# Side-chain swaps in a nanobody against a TusA-like sulfurtransferase

The target is a TusA-like sulfurtransferase from Gammaproteobacteria.

Target sequence: MTDQSEASQEVHQIDAVGLVCPLPILRFKKRIQGLPSGTQVEFLADDPTGRRDLQALCEITGHRIEWIREEGAGVIRYRICLA

Starting nanobody, numbered sequentially along the chain: EVQLLESGGGEVQPGGSLRLSCAASGFTSSIYEMSWYRQAPGKQREWVSTIESDGSTGYAESVKGRFTISRDNAKNTLYLQMSSLRAEDTAVYYCAALVPIGYDSSSGTYRYRQYWGQGTLVTVKP

All structures and binding outcomes here are computed, not measured.

## Y110M and Y112W

In the binder's CDR3 loop, Y110 pairs backbones with target Q13, while Y112 does so with target V11 and rests against Q13. Do Y110M and Y112W hurt binding?

Yes, predicted binding suffers, so the starting design remains the reference. The candidate has no reliable pose. Backbone pairing may depend on the side chains around it, though neither swap can be singled out.

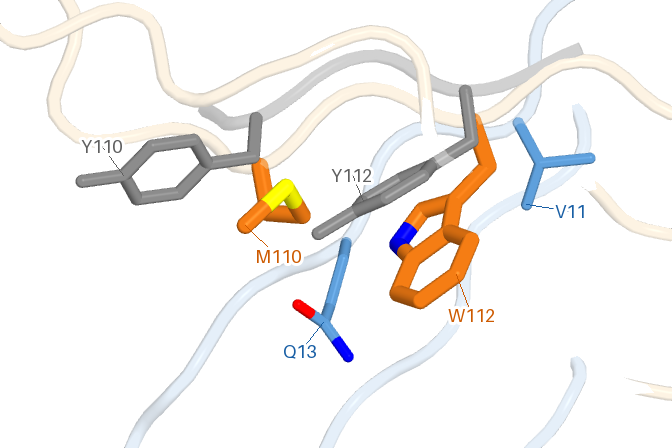
Y110M and Y112W near target V11 and Q13, with old side chains gray, new ones orange and target residues blue. Dashes in these pictures mark polar contacts in a single prediction; a bond that most other predictions lack is treated as absent in the text.

## R111F and R113S

Both CDR3 arginines form salt bridges with target E10; R111 also touches target H12, and R113 target S8 and Q9. Is R111F with R113S harmful or helpful?

Harmful, the prediction suggests. No convincing complex emerges, possibly because E10 loses both positive partners at once.

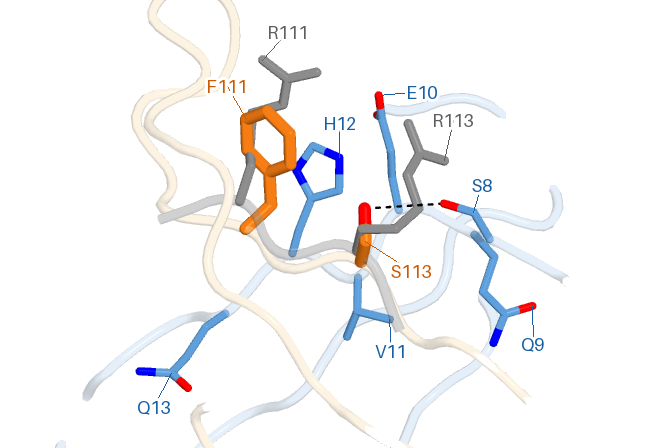
R111F and R113S beside target residues S8 through Q13.

## L98I, G108H and Y115R

In CDR3, L98 touches target V11, G108 hydrogen-bonds through its backbone to target R31, and Y115 lies against target S8. How does a candidate with L98I, G108H and Y115R compare with the reference?

It probably underperforms. Its modelled placement is too uncertain for contacts to explain why.

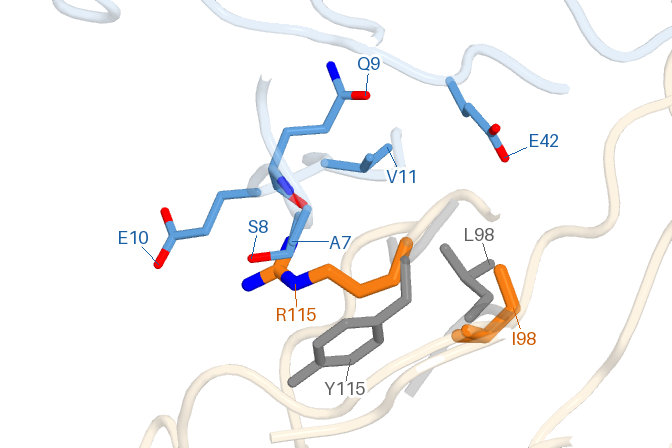
L98I and Y115R laid onto the reference pose, near target A7 through V11 and E42.

## S29L and P100G

Neither S29 in CDR1 nor P100 in CDR3 contacts the target consistently. If the binder carried S29L and P100G, would binding get stronger?

No, it is predicted to weaken instead, with no dependable pose. Trading rigid proline for flexible glycine might loosen CDR3, but the leucine could also be responsible.

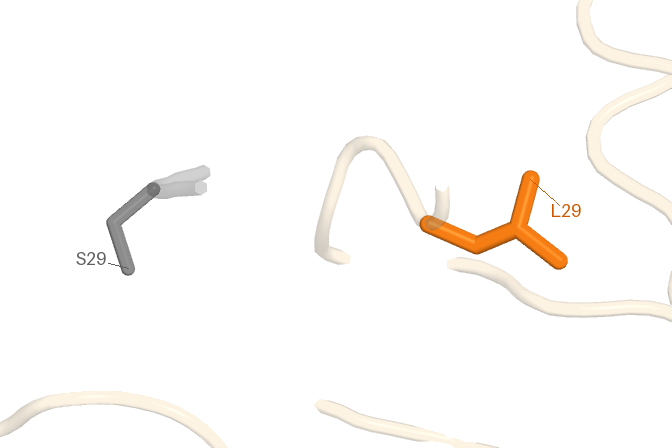
S29L laid onto the reference pose, with no target residue close enough to draw.

## Y112R and Q114M

Binder Y112 lies along target V11 and Q13, while its CDR3 neighbor Q114 pairs backbones with target Q9 and hydrogen-bonds to target R79. Do Y112R and Q114M hurt binding?

Yes, they are expected to. The candidate cannot be placed with confidence. Methionine cannot reproduce glutamine's hydrogen bonding, and losing the tyrosine ring may matter too.

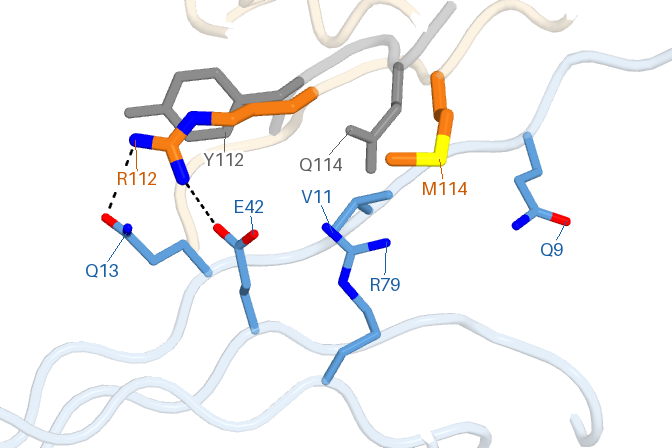
Y112R and Q114M with target Q9, V11, Q13, E42 and R79.

## L98F and R113N

Binder L98 meets target V11, and binder R113 reaches target S8, Q9 and E10. Are L98F and R113N harmful or helpful?

Apparently harmful in the model, which leaves the pose unresolved. A bulkier ring might crowd V11, and neutral asparagine cannot form a salt bridge with E10.

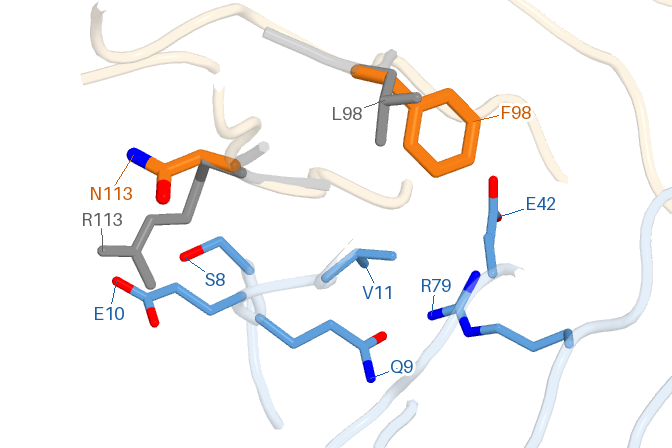
L98F and R113N laid onto the reference pose, near target S8 through V11, E42 and R79.

## G108H and Y110R

Binder G108 and Y110 use their backbones to bond with target R31 and Q13, respectively. How do G108H and Y110R fare against the reference?

The candidate is predicted to outperform it and becomes the new reference. Both backbone bonds persist, and the histidine now leans against R31. That added contact may help, though its effect cannot be separated from that of Y110R.

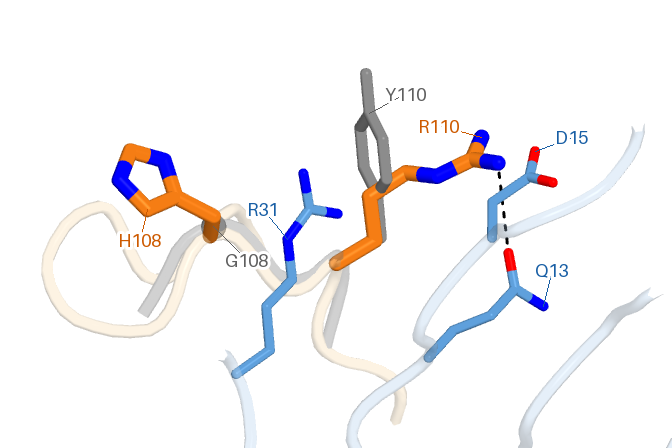
G108H and Y110R with target Q13, D15 and R31.

## S107D, R111I and Q114E

In CDR3, S107 only grazes target H12, R31 and L35. Binder R111 engages target E10 and H12, and binder Q114 bonds with target Q9 and R79. Would S107D, R111I and Q114E strengthen binding?

Yes, predicted binding gets stronger, and all three are carried forward. D107 forms a salt bridge with R31, and E114 forms one with R79 while holding Q9 and touching target V11. I111 gives up a salt bridge but fits against E10 and H12.

Pairing acids with the target's arginines plausibly outweighs the costs: E114 sits near the target's acidic E42, and binder H108, T109 and W116 lose some contacts.

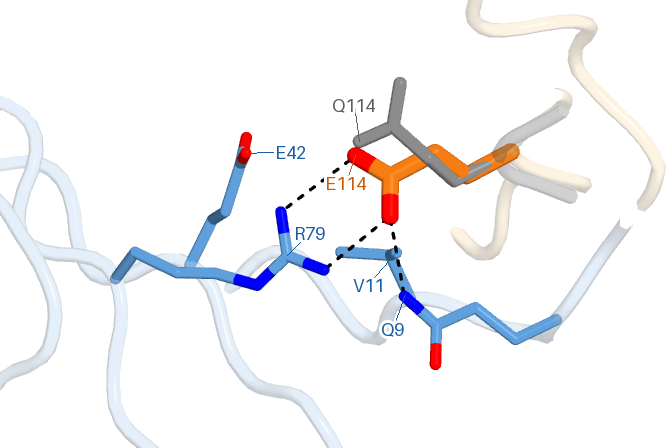
Q114E among target Q9, V11, E42 and R79.

## D107Y and R110T

Binder D107 holds target R31, and binder R110 pairs backbones with target Q13. Do D107Y and R110T hurt binding?

Yes, predicted binding falls sharply. T110 keeps the backbone bond, but Y107 contacts target G34 and L35 in place of R31. Losing the aspartate's hold on R31 is a likely cause, although R110T may contribute.

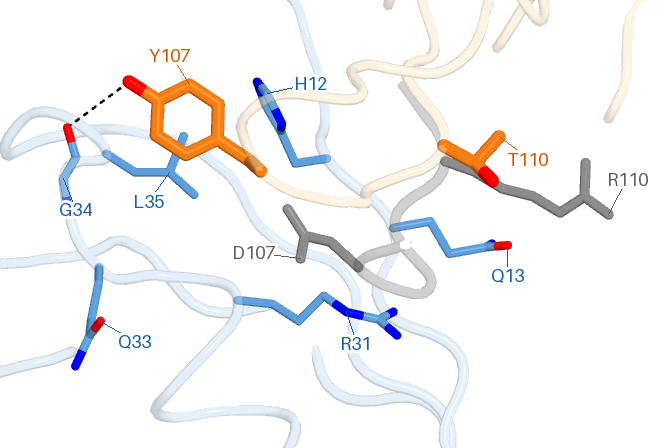
D107Y and R110T, with the old binder laid onto the new pose, near target Q13, R31, G34 and L35.

## Y32S and E52F

Y32 in CDR1 just brushes target R77, and E52 in CDR2 sits near the similarly charged target E71. Are Y32S and E52F harmful or helpful?

Helpful, according to the prediction, and this candidate becomes the reference. S32 makes no lasting contact, and F52 only skims target R69 and R77. With so little new contact, the gain may come from relieving repulsion with E71.

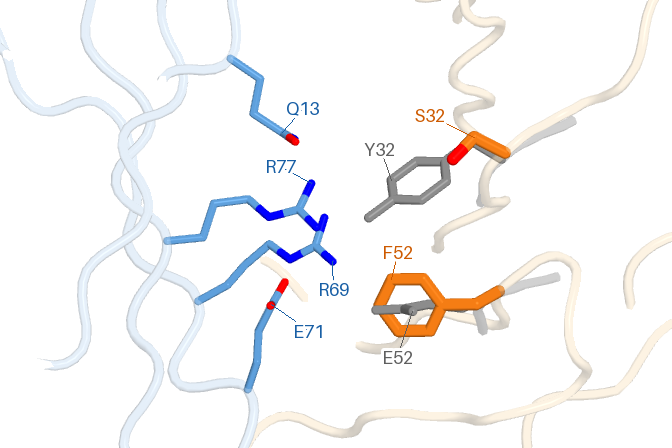
Y32S and E52F with target Q13, R69, E71 and R77.

## S35I, Y59R and T109V

Binder S35 and Y59 lightly touch target R69 and E70, respectively. T109 in CDR3 rests on target H12 and hydrogen-bonds to target R31. How do S35I, Y59R and T109V compare with the reference?

They are expected to underperform it. Neither I35 nor R59 finds a steady partner. V109 touches R31 but lacks threonine's hydroxyl, so the missing hydrogen bond may account for part of the decline.

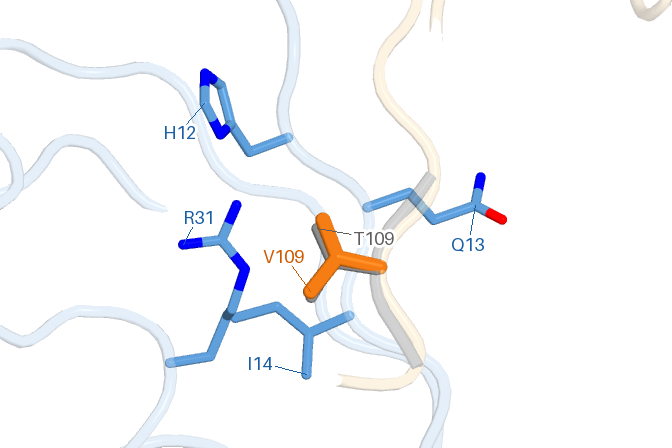
T109V beside target H12, Q13, I14 and R31.

## R110W and E114A

Binder R110 pairs with target Q13, while binder E114 engages target Q9, V11 and R79. If the binder carried R110W and E114A, would it bind more strongly?

No, modelled binding becomes much weaker. W110 adds packing against Q13, but A114 keeps only the backbone bond to Q9. The pose shifts, and binder E33 and Y37 lose their bonds to target R69. This suggests that the glutamate helps anchor the binder, though the bulky tryptophan could also move it.

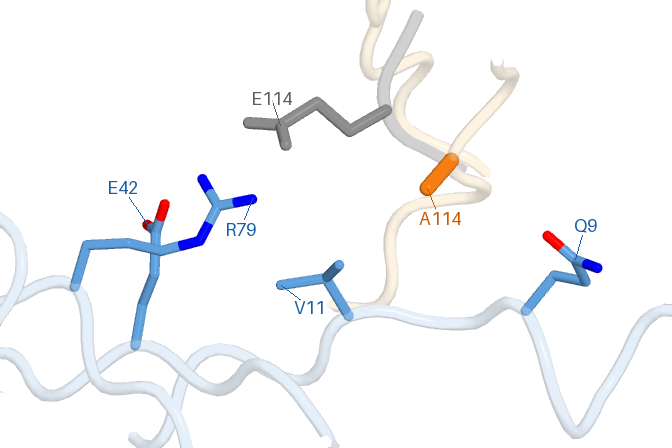
E114A with target Q9, V11, E42 and R79.

## D107F and Y115E

In the current reference, binder D107 simply rests against target R31, and binder Y115 against target S8. Do D107F and Y115E hurt binding?

Yes, the predicted loss is large. F107 settles against target G34 and L35, as tyrosine did, while E115 hardly reaches S8 and binder R113 loses its contact there. Both changes could contribute.

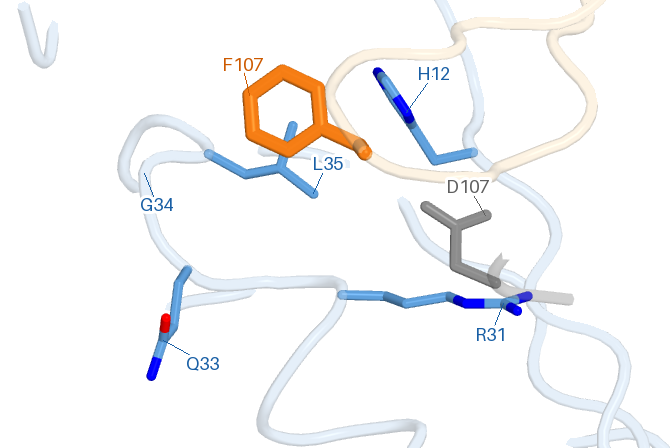
D107F, with the old binder laid onto the new pose, near target R31, G34 and L35.

## T50D and D107E

T50 in CDR2 hydrogen-bonds to target R69, and binder D107 touches target R31. Are T50D and D107E harmful or helpful?

Very harmful, by the prediction. Each new acid forms a salt bridge with its neighboring arginine, yet binder E33 loses its bridges to target R69 and R77, and binder Y37 comes off target W67. D50 may compete with E33, so a new salt bridge could cost more than it adds.

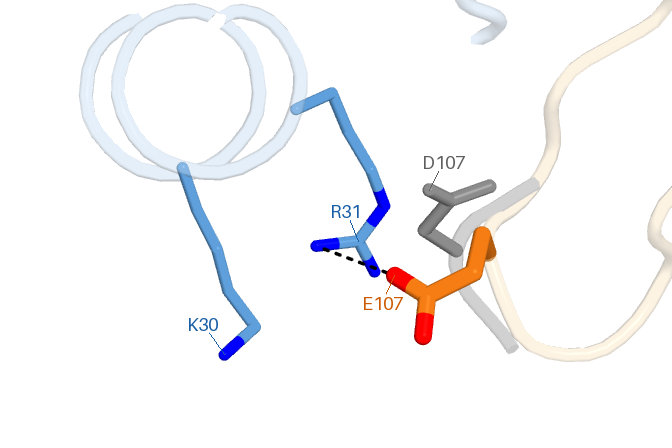
D107E beside target K30 and R31.

## F52Y, H108G and I111R

Binder F52 skims target R69 and R77, binder H108 now has no steady contact, and binder I111 lies against target E10 and H12. How do F52Y, H108G and I111R measure up to the reference?

They probably match it in predicted binding and are not kept. Y52 hydrogen-bonds to target R69 and E71, G108 grazes target R31, and R111 regains its salt bridge with E10. The contacts do not explain why these extra bonds bring no gain.

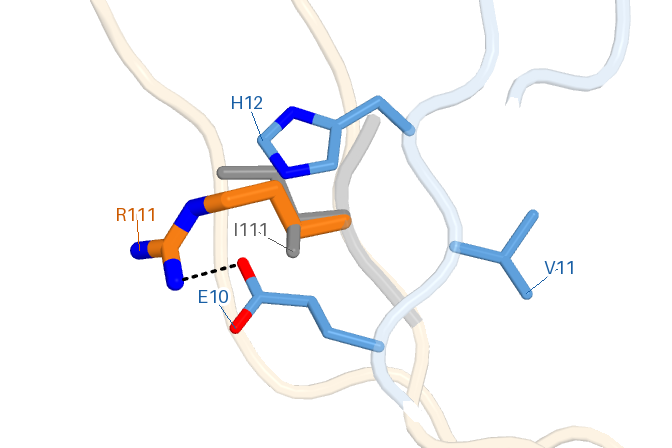
I111R with target E10, V11 and H12.

## S35Y and Y115H

S35 in CDR1 scarcely reaches target R69, and Y115 in CDR3 lies against target S8. Would S35Y and Y115H make binding stronger?

No, predicted binding stays about the same, and the reference stands. Y35 meets target W67 and H115 preserves the S8 contact, but binder Y37 loses its hydrogen bond to R69. The gains and losses may cancel.

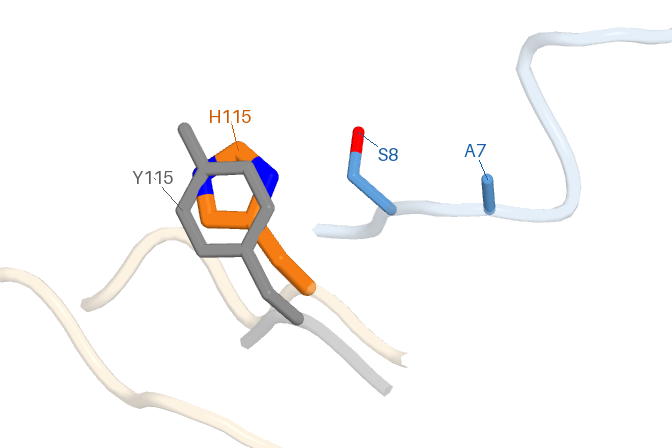
Y115H beside target A7 and S8.

## What does this target want from a binder?

The best design carries Y32S, E52F, S107D, G108H, Y110R, R111I and Q114E. It is predicted to bind far better than the start, with moderate confidence in the modelled interface.

Its sequence: EVQLLESGGGEVQPGGSLRLSCAASGFTSSISEMSWYRQAPGKQREWVSTIFSDGSTGYAESVKGRFTISRDNAKNTLYLQMSSLRAEDTAVYYCAALVPIGYDSSDHTRIYREYWGQGTLVTVKP

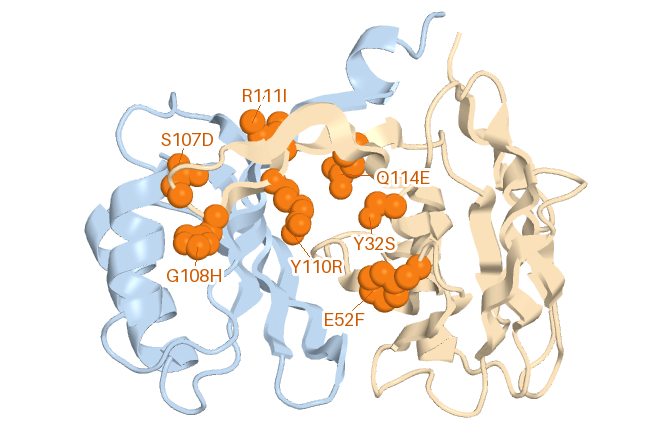
The whole final complex, with the target pale blue, the binder pale orange and side chains that differ from the start as orange spheres.

The predictions favor a binder strand running along the target's, with positions 110, 112, 114 and 116 pairing backbones with target Q13, V11, Q9 and A7. Around it, they favor glutamate at 114 facing target R79, and aspartate at 107 and threonine at 109 beside target R31. Binder 111 appears to accept isoleucine or arginine, and 115 a tyrosine or histidine ring.

On a second patch, binder E33, Y37, W47 and T50 gather around target R69, and an uncharged residue at binder 52 seems preferable near target E71.

Because swaps always come in groups here, advice on any single position is an inference. With that limit, the predictions argue against aromatic residues at binder 107, alanine at 114, an extra acid at 50 combined with a longer one at 107, and the tested replacements of binder L98, Y112 and R113.